The binder covers a face made mostly of β-strands, together with the N-terminus and nearby loops, on a type II toxin-antitoxin system prevent-host-death family antitoxin from an unclassified Pseudarthrobacter. This surface mixes nonpolar side chains with polar and charged ones. All structures and binding outcomes described here come from a predictive model, and none is measured.

Target sequence, possibly a single domain: MAAFELIMTITAENKAAMDHQIAEAERIAIARAVVDGTKGIMVTRHKPNLCTVVLSDEVPYGLTRERLLM

Starting binder, a nanobody (VHH): QVQLVESGGGLVQAGGSLRLSCAASRRTSRFYAMAWFRQAPGKEREFVAKIITIVNLTTYGDSVKGRFTISRDNAEYLVYLQMDSLKPEDTAVYYCAATSRTEFGDDPDDYDYWGQGTQVTVSS

Co-folded model of the target and the binder:
């Protein structure tokens, strides 16, 4: 069974706010990924104003992957 | 162990409505996404609808858009498919599916857990 851990859901009104919040969420996710040791980071843009940052065992530890679903 | 069990299938006349339920043996928020697929005789399994659990974002196949609605219950053990304005072409076995994969789409191969299916028959 694949495994994931939600770090942050981001809802932002504009591009600059979204980018800032993604950068902050990535810093938090890196700290959690180091403790976990088995997962990388997946950043998913679900809509222009909705993004999630998760740890995922589908992403190699030490890497960040991005998906655009919009 | 993960179990998904569909219910609510049956025979209905064209233009009618039916609600399918999928009971999950664990909280649906433990899956990244849940979906409904359907398979008519002699056809490949077709994507119907999905819900990305962590954001409650819903997506529909083109043939059912506007007629079908996927939702989750507040207790997080049920996923529903409300089917309105049913057509004979909607006749199929409907399957509930789930995945914990974050890299997934509308392909049946992206889903790790499956129910046994429930028959929906729409007569003209």
């Amino acid at each position: 069974m694949a495994a994931f851990e939600l770090i942050m859901t981001i809802t932002a009104e504009n591009k600059a706010a979204m980018d800032h919040q993604i950068a902050e969420a990535e810093r938090i996710a890196i700290a959690r990924a180091v403790v976990d040791g088995t997962k990388g980071i997946m950043v998913t843009r679900h809509k222009p104003n909705l993004c999630t940052v998760v740890l995922s065992d589908e992403v190699p530890y030490g890497l960040t992957r991005e998906r655009l679903l919009m | 162990q993960v179990q998904l069990v569909e219910s609510g299938g049956g025979l209905v006349q064209a233009g009618g409505s039916l609600r399918l339920s999928c009971a999950a043996s664990r909280r649906t928020s433990r899956f990244y996404a849940m979906a409904w697929f359907r398979q008519a005789p002699g056809k490949e399994r077709e994507f119907v609808a999905k819900i990305i659990t962590i954001v409650n974002l819903t997506t529909y196949g083109d043939s059912v858009k506007g007629r079908f609605t996927i939702s989750r219950d507040n207790a997080e053990y049920l996923v529903y498919l409300q089917m309105d304005s049913l057509k004979p072409e909607d006749t199929a076995v409907y399957y509930c599916a789930a995945t914990s994969r974050t890299e997934f789409g509308d392909d049946p191969d992206d889903y790790d857990y499956w129910g046994q299916g429930t028959q929906v028959t729409v007569s003209s």

Residues are numbered sequentially along each chain, not by an antibody scheme. Every substitution is in the binder, and each mutant is built on and compared with the current lead, initially the starting design.

The first mutant changes Arg30 to His in CDR1, where the arginine only grazes the target's Phe4. Predicted affinity is essentially unchanged, and the substitution is not kept. His30 rests against the target's Met1, a contact that seems to add little.

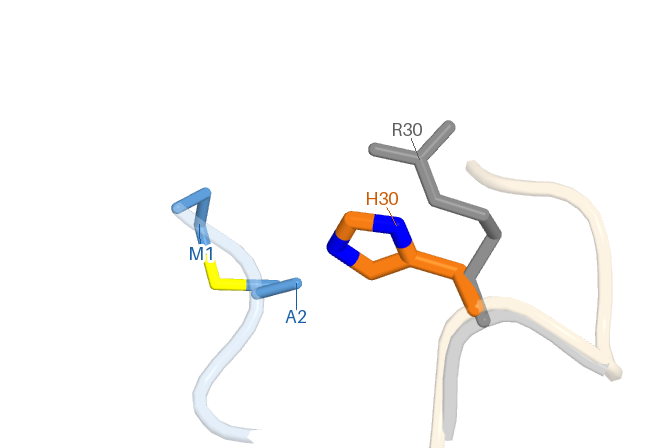
Arg30 to His near the target's Met1 and Ala2, with the old side chain gray, the new one orange and target residues blue. Only one of the repeated predictions is pictured each time, with dashes for its possible hydrogen bonds; the text goes by what most predictions agree on, which may be fewer bonds.

In CDR2, Ile52 lies against the target's His46. Changing Ile52 to Tyr makes the nanobody less likely to bind, by the model. The mutant cannot be placed reliably, possibly because the ring is too large for the space.

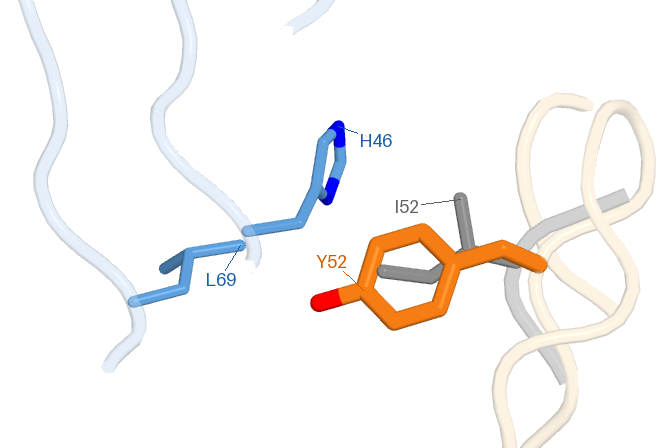
Ile52 to Tyr, overlaid on the lead's pose, with the target's His46 and Leu69.

Leu57 to Ile alters a CDR2 side chain that contacts the target's His46 and Lys47. Predicted affinity increases, and this mutant becomes the current lead. Ile57 keeps both partners. Elsewhere, binder Tyr32 gains a hydrogen bond to the target's Arg67, while binder Phe104 loses its backbone bond to that arginine and binder Glu103 stops packing against the target's Arg65. Branching closer to the backbone may seat the nanobody a little differently.

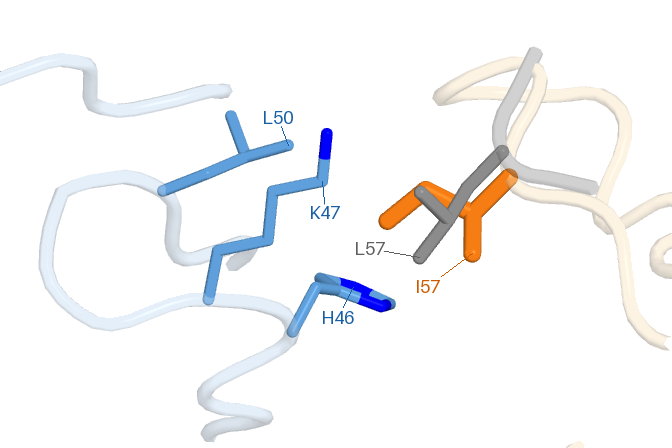
Leu57 to Ile beside the target's His46, Lys47 and Leu50.

Ile52 to Thr replaces a residue that, in this lead, lightly touches the target's His46 and Leu69. Predicted affinity decreases sharply, and no dependable pose emerges. Threonine is branched like isoleucine but smaller and polar, so nonpolar bulk may matter here.

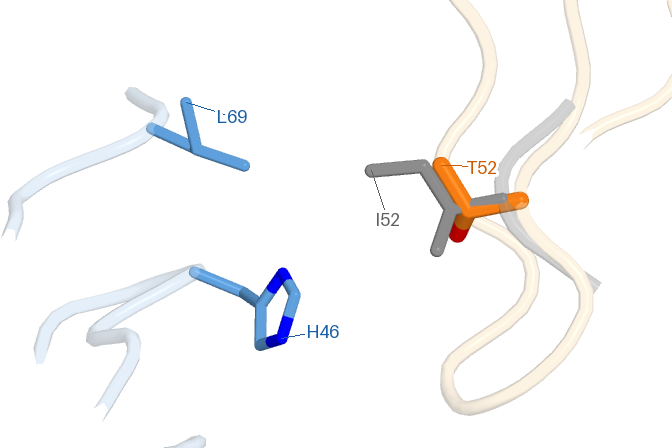
Ile52 to Thr, overlaid on the lead's pose, with the target's His46 and Leu69.

The next mutant combines Arg30 to Ser with Ser100 to Ala in CDR3. Both original residues brush the target's Phe4, and Ser100 also skims its Ala2 and Ala3. The pair is more likely to bind, by the model, and both substitutions enter the current lead. Ser30 remains marginal, whereas Ala100 packs against the target's Ala2. Binder Arg101 also takes over from Glu103 in packing against the target's Glu58. A methyl group plausibly suits the nonpolar N-terminus, but neither substitution is tested alone, so the credit cannot be assigned.

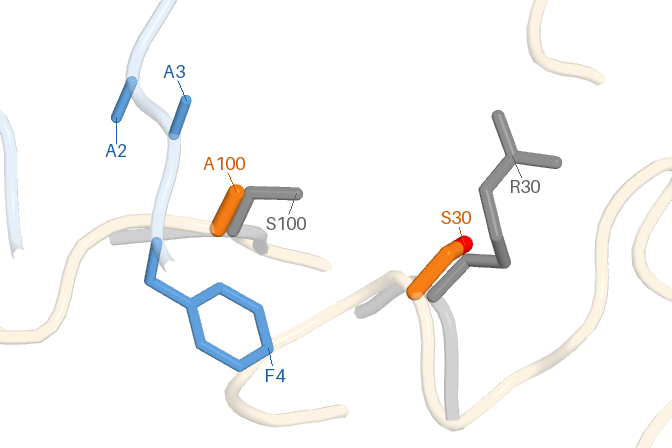
Ser100 to Ala and Arg30 to Ser, with the target's Ala2, Ala3 and Phe4.

Thr102 in CDR3 hydrogen-bonds to the target's Ser56 and Glu58, and its backbone bonds to the target's Glu58 and Arg67. With Thr102 to Tyr, predicted affinity decreases greatly. The pose is uncertain, but a long, rigid ring may not fit where the backbone is held so close to the target.

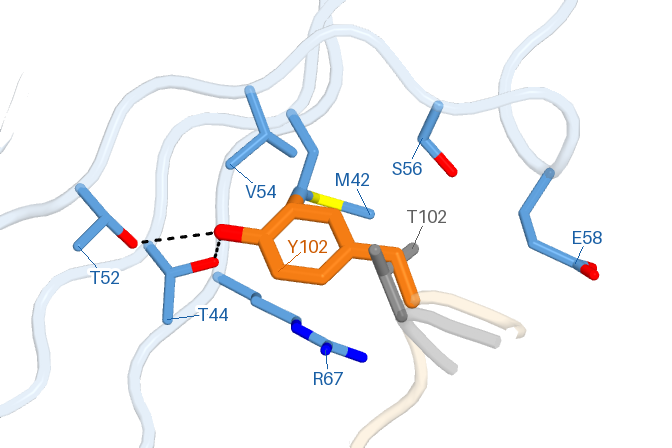
Thr102 to Tyr among the target's Met42, Thr44, Thr52, Val54, Ser56, Glu58 and Arg67.

Ser29 to Trp enlarges a CDR1 residue that has only slight contact with the target's Phe4. By the model, this mutant is far less likely to bind, and it has no reliable pose. So slight a contact does not explain the loss, although tryptophan might distort the loop itself.

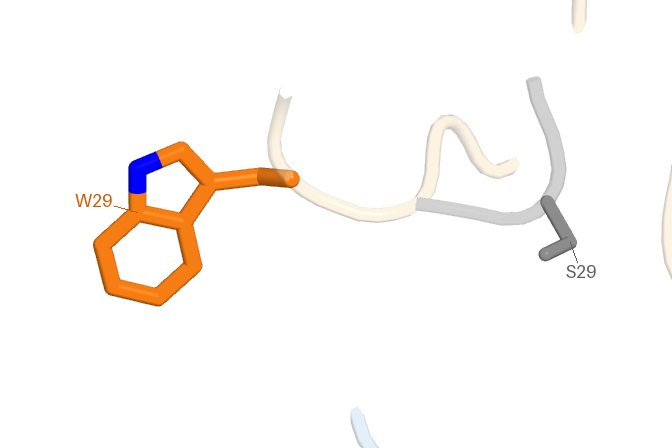
Ser29 to Trp, overlaid on the lead's pose, with no target residue close enough to draw.

Ile52 to Val removes one carbon from a side chain now resting on the target's His46. A large decrease in predicted affinity follows. Val52 scarcely reaches the target's His46 and Leu69. Since valine is nonpolar, the polarity of threonine is probably not the whole problem at this position. Both may be too short, and tyrosine the wrong size or shape.

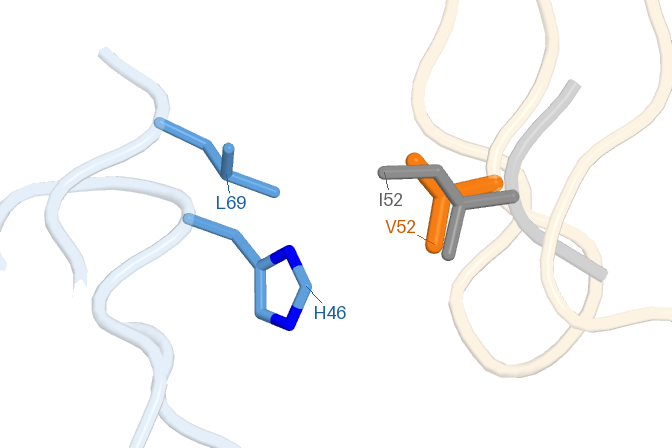
Ile52 to Val near the target's His46 and Leu69.

Ser29 to Leu is paired with Tyr113 to Leu in CDR3. The serine grazes the target's Phe4, and the tyrosine lies against its Met1. Predicted affinity decreases. Leu29 still only grazes, Leu113 makes no lasting target contact, and binder Ala100 loses its packing on the target's Ala2. A looser hold on the N-terminus is a plausible cause, though either substitution could contribute.

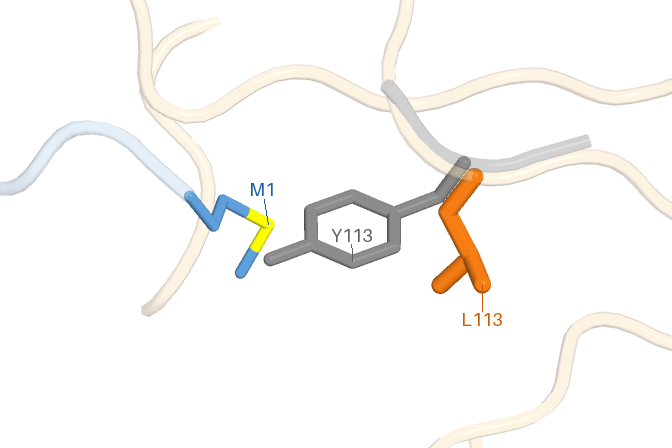
Tyr113 to Leu near the target's Met1.

Tyr32 to Asp replaces a CDR1 residue that packs against the target's Phe4 and hydrogen-bonds to its Arg67. The result is much less likely to bind, by the model, and no convincing complex forms. Aspartate could in principle pair with arginine, but it is probably too short, and it offers the phenylalanine a charge instead of a ring.

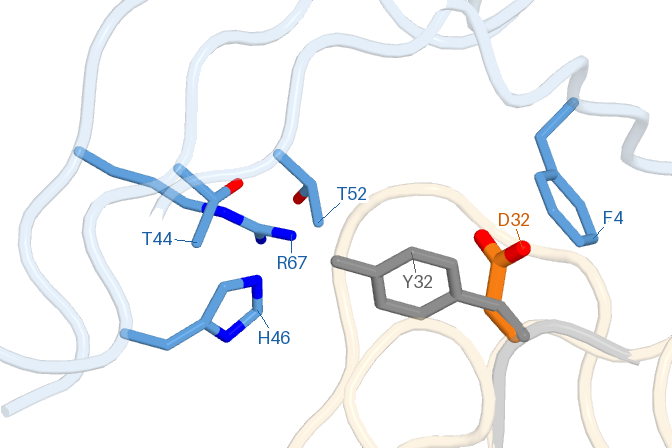
Tyr32 to Asp, overlaid on the lead's pose, with the target's Phe4, Thr44, His46, Thr52 and Arg67.

Ile57 contacts the target's His46, Lys47 and Leu50 in the current lead. On changing Ile57 to Pro, predicted affinity decreases steeply. Proline keeps the histidine and leucine contacts but loses the lysine. Binder Val55 picks up the target's Thr9 and Thr52, while binder Ile54 loses Thr52. In CDR3, Ala100 leaves the target's Ala2, and Glu103 displaces Arg101 against the target's Glu58. Proline's constrained backbone probably reshapes CDR2 and shifts the whole interface.

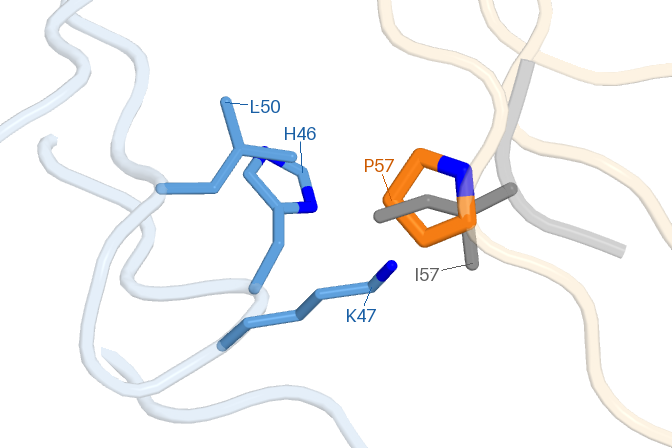
Ile57 to Pro beside the target's His46, Lys47 and Leu50.

Another mutant combines Thr102 to Tyr with Tyr113 to Phe. The threonine bonds to the target's Ser56, Glu58 and Arg67, and the original tyrosine covers its Met1. The model rates this mutant far less likely to bind and cannot position it with confidence. Tyr102 alone already causes a large predicted loss, so little can be concluded about Phe113.

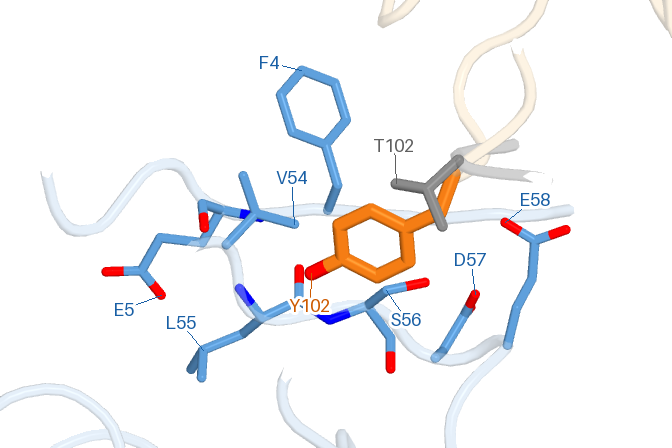
Thr102 to Tyr, overlaid on the lead's pose, with the target's Phe4, Glu5 and Val54 through Glu58.

Thr102 to Ile exchanges the hydroxyl that bonds to the target's Ser56 and Glu58 for an ethyl group. Predicted affinity increases greatly, and the mutant becomes the current lead. Ile102 preserves the backbone bonds to the target's Glu58 and Arg67 and packs against its Met42, Val54, Ser56, Glu58 and Arg67. The gain comes even though binder Glu103 loses a salt bridge to the target's Arg65 and binder Ala100 loses its packing on the target's Ala2. The site appears to be a partly nonpolar pocket that threonine underfills and tyrosine overfills, where a snug fit outweighs side-chain hydrogen bonds.

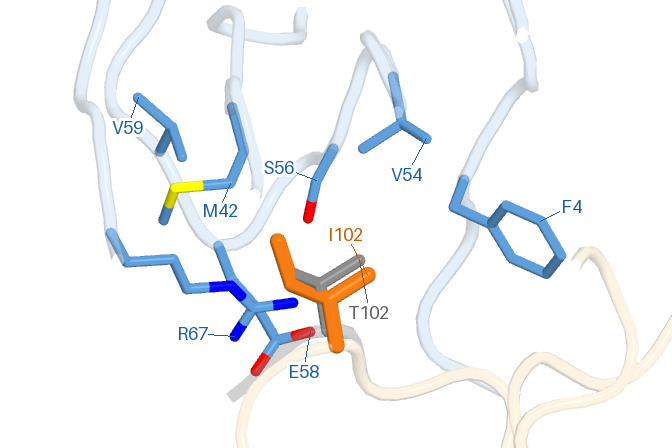
Thr102 to Ile among the target's Phe4, Met42, Val54, Ser56, Glu58, Val59 and Arg67.

Arg101 to Val and Tyr113 to Val together replace residues that rest on the target's Glu58 and Met1, respectively. This mutant is less likely to bind, by the model. Val101 still meets the glutamate and binder Ile102 adds a contact with the target's Phe4, but Val113 has no stable partner. The loss may reflect the missing positive charge near the glutamate, the uncovered methionine, or both.

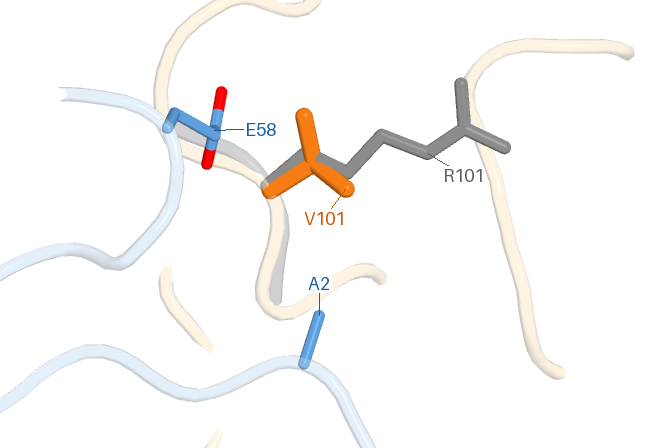
Arg101 to Val near the target's Ala2 and Glu58.

Ser29 to Asp puts a negative charge on the residue that skims the target's Phe4. Predicted affinity stays about the same, and the lead retains serine. Asp29 makes the same faint contact, which suggests that this position accepts a small polar residue, charged or not.

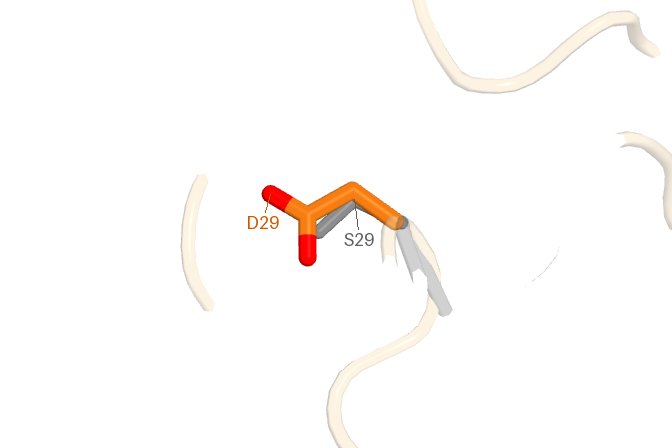
Ser29 to Asp, with no target residue close enough to draw.

Val55 in CDR2 sits against the target's His46 and Leu50. Val55 to Gln leaves the nanobody much less likely to bind, by the model. No trustworthy pose is found, but a longer, polar side chain probably matches the leucine surface poorly.

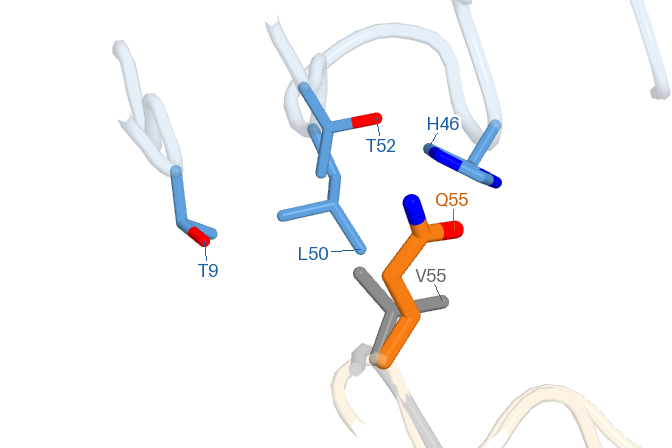
Val55 to Gln, overlaid on the lead's pose, with the target's Thr9, His46, Leu50 and Thr52.

Tyr32 to Val removes the ring that meets the target's Phe4 and the hydroxyl that bonds to its Arg67. Predicted affinity decreases sharply, and the pose is unresolved. Together with the aspartate result, this suggests that the position needs tyrosine's reach, ring or hydroxyl, and that nonpolar character alone is insufficient.

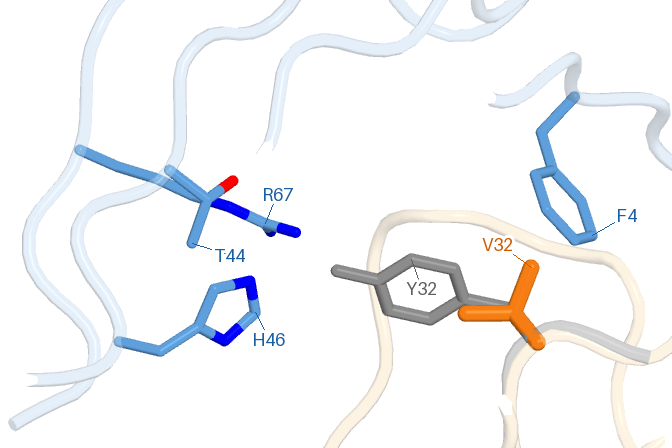
Tyr32 to Val, overlaid on the lead's pose, with the target's Phe4, Thr44, His46 and Arg67.

The best design overall carries Arg30 to Ser, Leu57 to Ile, Ser100 to Ala and Thr102 to Ile. By the model, it is far more likely to bind than the starting nanobody, and its interface is predicted with confidence.

Final binder sequence: QVQLVESGGGLVQAGGSLRLSCAASRRTSSFYAMAWFRQAPGKEREFVAKIITIVNITTYGDSVKGRFTISRDNAEYLVYLQMDSLKPEDTAVYYCAATARIEFGDDPDDYDYWGQGTQVTVSS

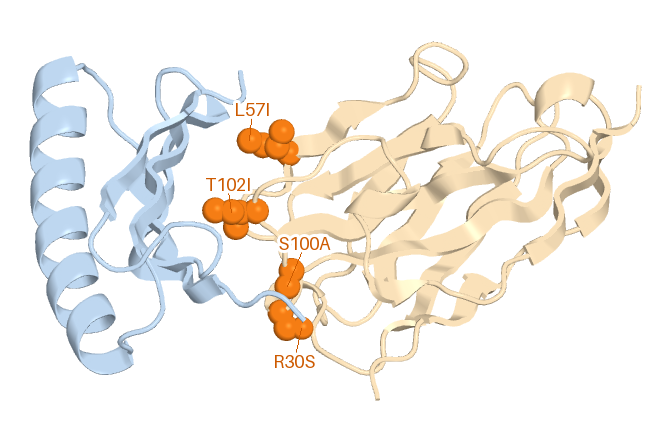
The final complex, with the target pale blue, the binder pale orange and the side chains that differ from the start as orange spheres.

Against this target, the predictions favor medium-sized, branched nonpolar side chains on the strand face. Binder position 102 does best with isoleucine, which fills the site by the target's Met42 and Val54 while its backbone bonds to the target's Glu58 and Arg67. In CDR2, isoleucine at 52 and 57 and valine at 55 suit the patch around the target's His46, Lys47 and Leu50. Binder Ile54, never varied, covers the target's Phe4, Leu6 and Thr52. Tyrosine is favored at binder position 32, where it links the target's Phe4 and Arg67.

The evidence is weaker for binder Ala100 and Tyr113 at the target's N-terminus and for binder Arg101 beside the target's Glu58, because they are changed only in pairs. Binder positions 29 and 30 allow some variation. The predictions argue against tyrosine at 52 or 102, shorter residues at 32 or 52, glutamine at 55, proline at 57 and tryptophan at 29.